Client: A phenylalanine in a target loop sits among several side chains of my helical minibinder. The target is a lipocalin-like domain-containing protein from Acidobacteriota, possibly just one domain of it.

Target sequence: MASTFHKIGMATMLAGLTTGGVAMAQPSGSEGRTIEGTWYIQVTPIICATGAPVPGVTPITGLVTFHAGGTMSETAGGTGFAPGQRSPGHGKWRHEAGQTFSQKFTALINFTTVPGFQEAGWQTVEQSAELLDRDTLSSAGTNAFYRTDGTLYRSGCSTATGHRFE

Starting binder: MTKKEKKILKKMSKEFLKYAPEIAEAMKARVEARETGSPKAVAKYKKLAKKLNKKGAKFHKKSLKLAKGSKKLKKVANELYVYFSQFKPN

This is the structural model for those sequences.
């Protein structure tokens, strides 16, 4: 059962995080400039309530591809996962308005092969991204961890910067 | 948040920061235990988590007292407490 984990339920604090309050709207003629493509991402975990970096966690390096058609793939490196403990992320993205995009993806989690860890299920990540220029994005969002029975056992917040992989 | 609530948030954050080195140590130990599965690493993590949970109870009591009368600040106190309590050894 969920005896070793507490639900964090901190998604509400993310609503106050904006990386850019002013949309940099483009005319329809700029449709070729989207977040579509592959990005090198640096993710900073933060405390949702304060915005301060989480103690003891270094920035996480990842690769994200936003596919034509609105699906996406993600892989995070340097996060302390042994092989098979976290799958690649799979999800979706969409244009919201101006230079603002949304993304949501899920990765499978399994730490049950390590004594004292009961975490198995999935991680869902939601981010609002701002395309700052052709090759640079910033984003902020939440994540949540669920057991296989759907029980939320951990959540958190993060910010990220991205550079187009070219 | 009101101006008074923002001042209390600052005080609560300062109290939380007193524990940042210990939270960081427990976080790193958890990552090593998860990554390696080593019995020594798991034992180290369990010891640190137990110590941190005891300190977390003291912090939570103090932060809830500071949050008295504010639903928003009580929510913050509970969120900050997770950084202690999520390190349960089992």
């Amino acid at each position: 059962m969920a005896s070793t984990f507490h639900k964090i339920g901190m998604a509400t604090m993310l609503a106050g995080l904006t990386t850019g309050g002013v949309a940099m709207a483009q005319p329809s003629g700029s449709e070729g400039r989207t977040i579509e493509g592959t990005w090198y991402i640096q993710v900073t975990p933060i405390i949702c309530a304060t915005g301060a970096p989480v103690p003891g966690v270094t920035p996480i390096t990842g690769l994200v591809t936003f596919h034509a058609g609105g699906t996406m793939s993600e892989t995070a490196g340097g996060t302390g996962f042994a092989p098979g403990q976290r799958s690649p992320g799979h999800g979706k993205w969409r244009h919201e308005a101006g230079q603002t995009f949304s993304q949501k993806f899920t990765a499978l989690i399994n730490f049950t092969t390590v004594p004292g860890f009961q975490e198995a299920g999935w991680q869902t990540v939601e981010q609002s991204a701002e395309l700052l220029d052709r090759d640079t994005l910033s984003s902020a969002g939440t994540n949540a961890f669920y057991r296989t029975d759907g029980t939320l056992y951990r959540s958190g917040c993060s910010t990220a910067t991205g550079h187009r992989f070219e | 948040m009101t101006k008074k609530e923002k001042k209390i948030l600052k005080k609560m954050s300062k109290e939380f920061l007193k524990y940042a080195p210990e939270i960081a140590e427990a976080m790193k130990a958890r990552v090593e235990a998860r990554e390696t599965g080593s019995p020594k690493a798991v034992a180290k993590y369990k010891k640190l988590a137990k110590k941190l949970n005891k300190k977390g109870a003291k912090f939570h009591k103090k932060s809830l007292k500071l949050a008295k009368g504010s639903k928003k600040l009580k929510k913050v106190a509970n969120e900050l407490y997770v950084y202690f309590s999520q390190f349960k050894p089992n």

Consultant: That is the target's F117. The binder also meets the target loop running from I47 to V57, and lies near R154 on a target strand. Structures and effects on binding here are all computed, with nothing measured.

Client: What does Y83R, in the binder's helix 3, do?

Consultant: It is predicted to boost binding greatly. Y83 rests on the target's I47 and V54, whereas arginine only grazes V54 and V57. The pose shifts: binder F16 moves from target I47 to V54, V76 gains I47, and L17 replaces A20 and I23 against target P55. Removing the ring may let the helices settle better around this loop. This becomes the working design.

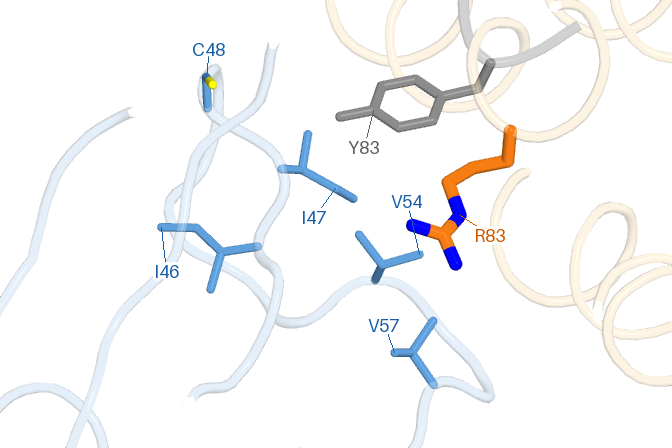
Y83R beside target I47, V54 and V57, with the old side chain gray, the new one orange and target residues blue. Here and below, any dashes link polar atoms that lie close in one sampled model; the discussion ignores those that don't recur across predictions.

Client: And A33W, in helix 1?

Consultant: That candidate scores far below the working design. Alanine fits against the target's F117, but tryptophan hardly reaches it, and binder Y45 loses F117 too. The space probably suits a small side chain.

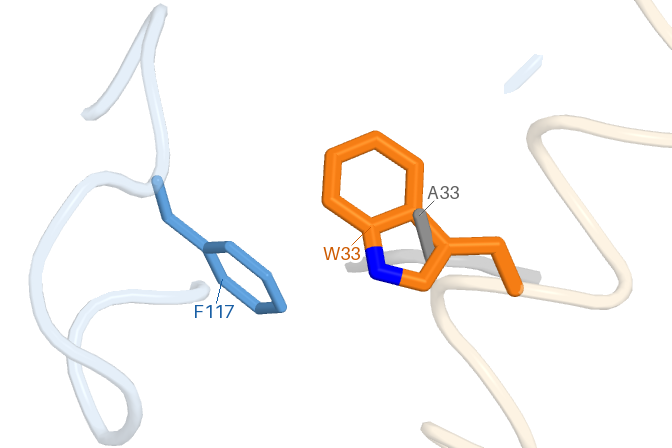
A33W beside target F117.

Client: How does F16I/M27N, both in helix 1, fare?

Consultant: It scores below the working design. Isoleucine keeps the target's P55 but loses V54, while position 27 trades a faint touch on target G80 for one on T79. Binder R83 gains target V57. The ring's lost reach may be the cost, though the substitutions cannot be separated.

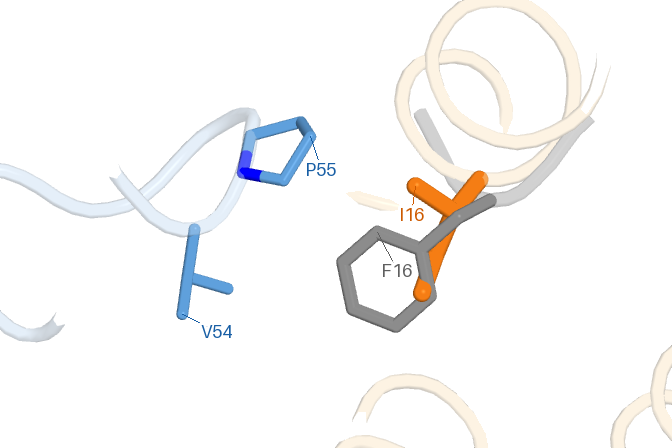
F16I beside target V54 and P55.

Client: What about V76I, in helix 3?

Consultant: The prediction is sharply diminished binding. Isoleucine keeps valine's contact with the target's I47 and adds T50, so the contacts alone don't explain the drop.

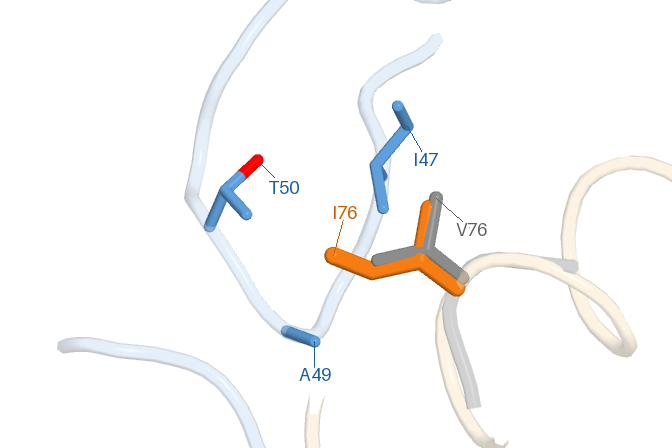
V76I beside target I47, A49 and T50.

Client: Suppose we combine A33V in helix 1 with E79L in helix 3?

Consultant: The pair scores far below the working design, with no reliable placement on the target. Binder E79 hydrogen-bonds to the backbone of target C48 and A49, which a leucine side chain cannot do, and valine adds bulk beside target F117. Either could be responsible.

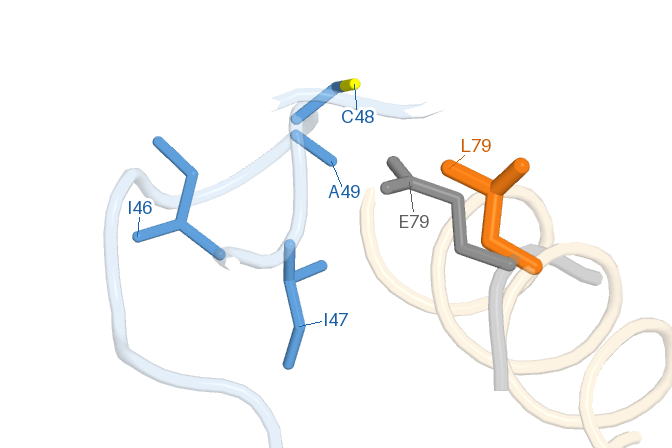
E79L, overlaid on the earlier pose, beside target I47, C48 and A49.

Client: Where does V82F, in helix 3, land?

Consultant: Far below the working design. Valine only brushes the target's R154; phenylalanine lies against it, but binder L80 loses target I47. The ring may gain its contact by disturbing the helix's fit along the loop.

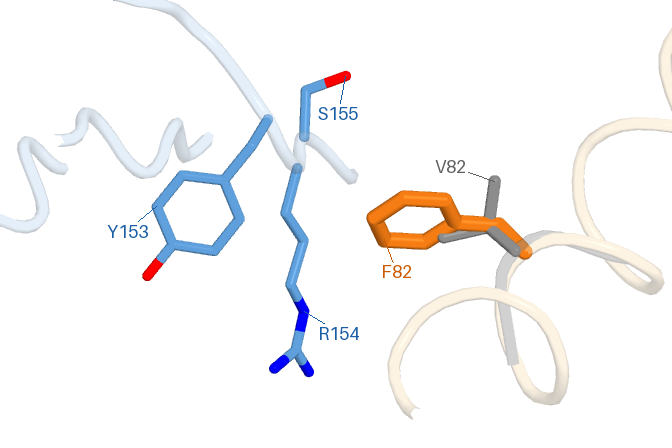
V82F beside target Y153, R154 and S155.

Client: And L80M/Q86Y, in the same helix?

Consultant: Predicted binding is greatly diminished. Methionine retains the target's I47 and adds P55, while tyrosine replaces glutamine's hydrogen bond to target R154 with simple packing. Losing that bond or introducing a more flexible side chain might hurt, but neither is isolated.

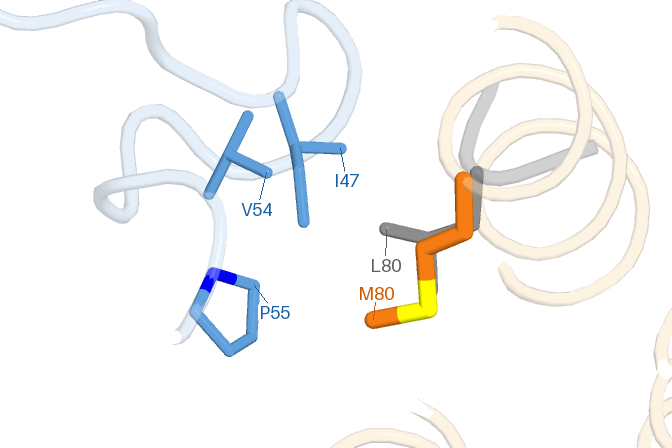
L80M beside target I47, V54 and P55.

Client: What about L9F in helix 1 with V82E in helix 3?

Consultant: Together they score above the working design. L9 just skims the target's T50, whereas phenylalanine nestles against I47, T50 and A52, and binder M1 gains T50. Position 82 swaps a faint touch on target R154 for one on S155. The ring plausibly covers more nonpolar surface, and glutamate may suit the nearby positive charge, so the credit stays with the pair. The working design now carries Y83R/L9F/V82E.

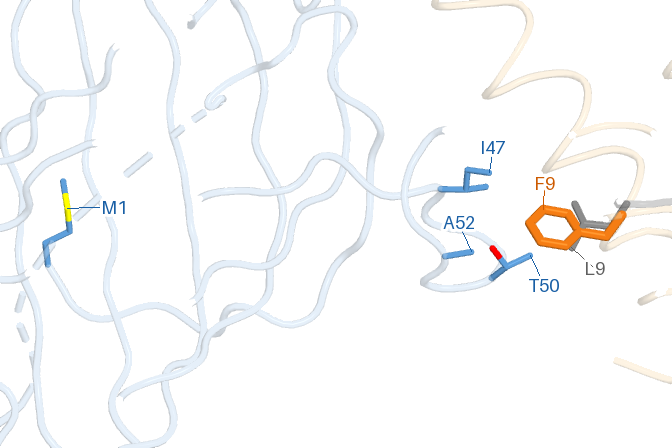
L9F beside target I47, T50 and A52.

Client: How does A20S/M27E, in helix 1, compare?

Consultant: It scores about level. Serine exchanges alanine's contact with target G56 for a hydrogen bond to the P55 backbone, and glutamate sits closer against target G80 than methionine does. The cost of shedding water from polar groups may offset these contacts. Neither is carried forward.

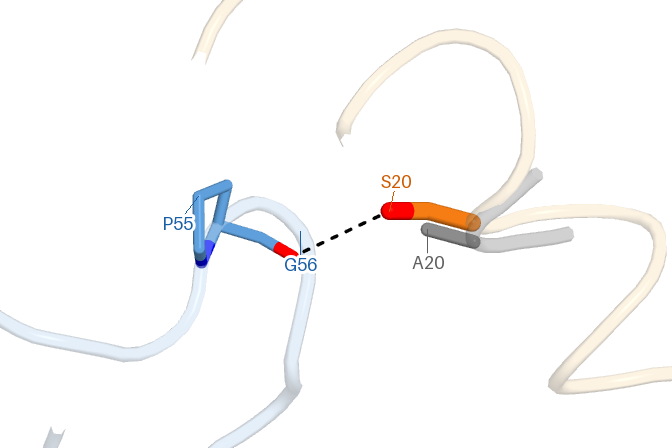
A20S beside target P55 and G56.

Client: And K75Q, in helix 3?

Consultant: Predicted binding is essentially unchanged. Glutamine leans on the target's A49, which lysine only grazes, but this small contact seems to matter little. K75 stays.

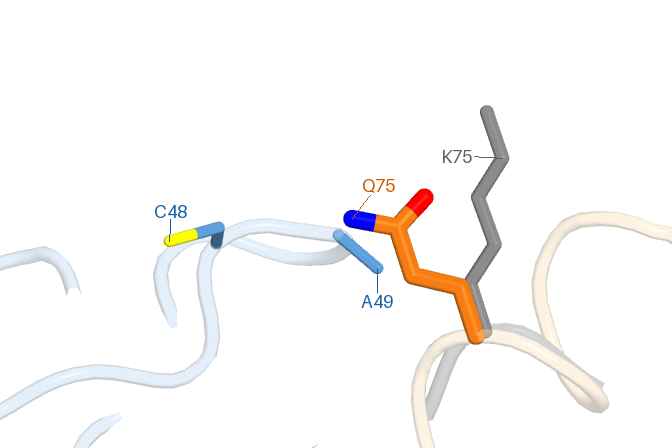
K75Q beside target C48 and A49.

Client: What happens with R34K in helix 1 and L64M in helix 2?

Consultant: The candidate scores far below the working design and has no trustworthy pose. Binder R34 lies against the target's F111 and F117 and forms a salt bridge with E119, while L64 has no consistent target contact. That makes R34K the likelier cause, although this pair cannot establish it.

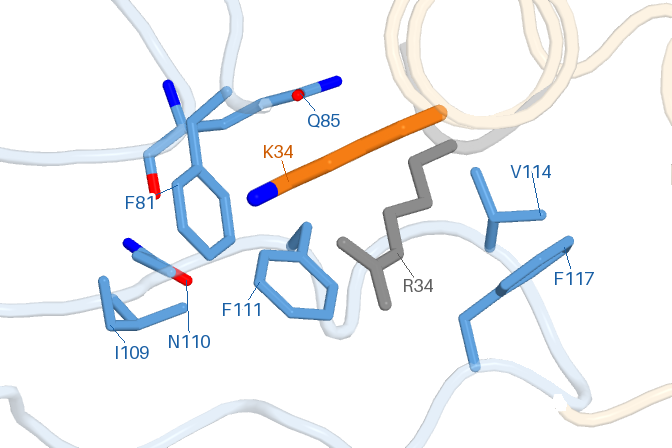
R34K, overlaid on the earlier pose, beside target F81, F111 and F117.

Client: And R30A in helix 1 with L80M?

Consultant: This is predicted to diminish binding steeply, leaving the placement uncertain. Alanine gives up the long side chain that meets target F117 and pairs with E119, though it also removes a positive charge near target R154. L80M alters a contact with target I47 at the same time, so the blame is unresolved.

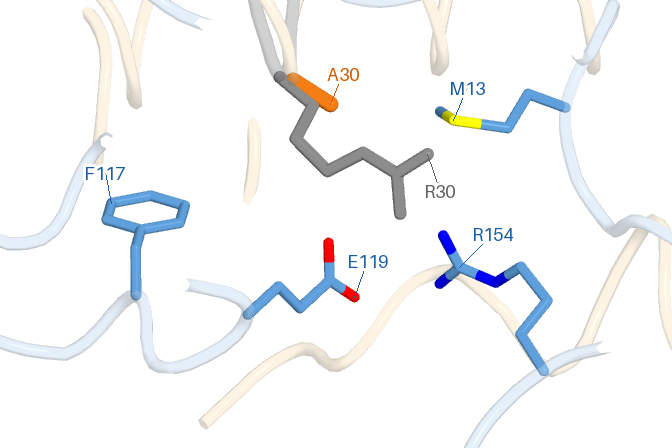
R30A, overlaid on the earlier pose, beside target F117, E119 and R154.

Client: What about R34K with Q86R in helix 3?

Consultant: It scores far below the working design, and no dependable pose emerges. Binder Q86 by now only brushes the target's R154, and arginine there could repel it. Lysine also replaces the arginine that meets target F111, F117 and E119, so both substitutions are suspects.

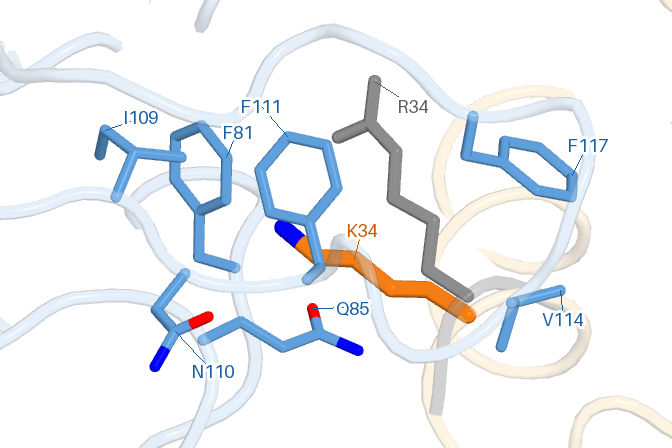
R34K, overlaid on the earlier pose, beside target F81, F111 and F117.

Client: How about M1L, at the binder's N-terminus, with F16L?

Consultant: A large loss of binding is predicted. Position 1 keeps the target's T50, but L16 holds only P55 and loses V54, just as isoleucine does. Binder L80 gains target P55, yet F9 loses T50, A20 loses G56, and R34 loses its salt bridge to E119. The ring at 16 may help seat the whole helix, though it is never changed alone.

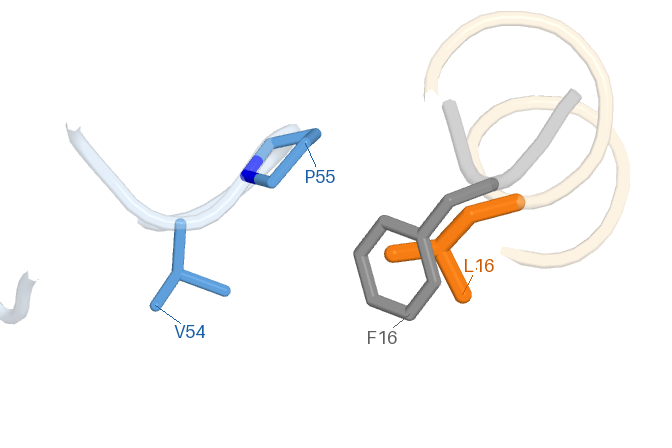
F16L beside target V54 and P55.

Client: What does R30Y do?

Consultant: It scores roughly even with the working design. Tyrosine keeps the target's F117, dropping both the E119 salt bridge and the like charge near R154. Binder R34 also loses E119 but gains hydrogen bonds involving the backbone, with target N110 and T112, and M27 settles against target G80. These changes may cancel, suggesting that covering F117 matters more here than charge. R30 stays.

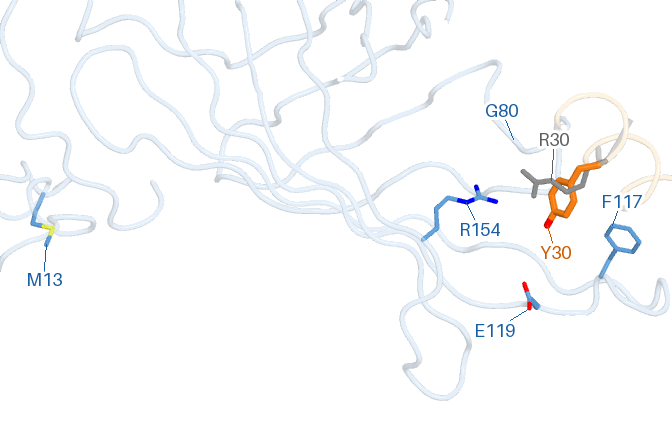
R30Y beside target F117, E119 and R154.

Client: And R34K by itself?

Consultant: Alone, it scores far below the working design, again without a credible pose. It is therefore enough to account for the drop in both pairs containing it. Lysine keeps the charge but lacks arginine's flat guanidinium group, which probably suits the target's F111 and F117 rings and offers more ways to hydrogen-bond.

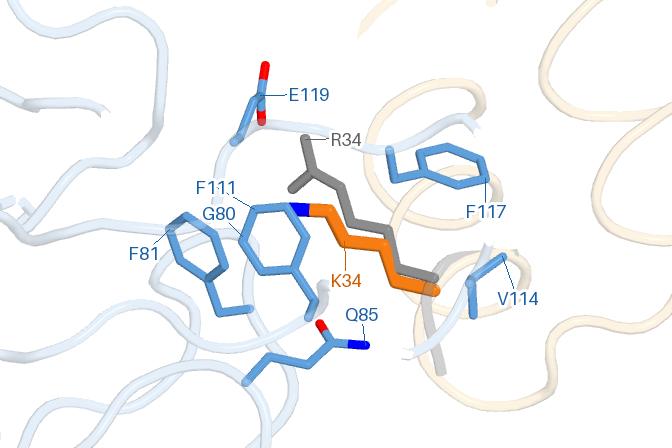
R34K, overlaid on the earlier pose, beside target F111, F117 and E119.

Client: Which design comes out best?

Consultant: The one carrying L9F/V82E/Y83R. It scores far above the start, and its interface is predicted with confidence.

Final binder: MTKKEKKIFKKMSKEFLKYAPEIAEAMKARVEARETGSPKAVAKYKKLAKKLNKKGAKFHKKSLKLAKGSKKLKKVANELYERFSQFKPN

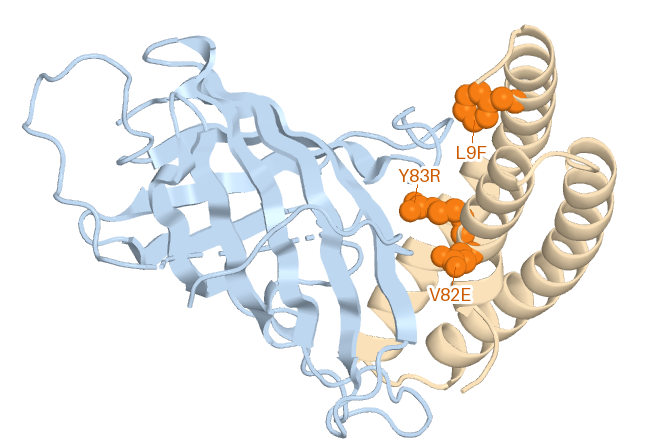
The final complex, with the target pale blue, the binder pale orange and side chains that differ from the start as orange spheres.

Client: So what does this target want from a binder?

Consultant: The predictions favor covering two patches. Along the target's I47 to P55 loop, they favor nonpolar side chains: phenylalanines at binder positions 9 and 16, with L17, V76 and L80. Binder E79 adds hydrogen bonds to the loop's backbone. The support for F9, F16, E79 and L80 comes from paired substitutions, so it is less certain. Arginine is strongly preferred to tyrosine at 83, and in the final design it rests on target V54.

Around the target's F117, they favor arginine at binder position 34, a small residue at 33, and arginine or tyrosine at 30. Binder Y45 completes that patch, and V31 covers target G80 to A82.

They argue against lysine at 34, tryptophan at 33, isoleucine at 76 and phenylalanine at 82, where the final design has glutamate. Extra contacts are no guarantee of better predicted binding, and even a conservative substitution can undo the modelled fit.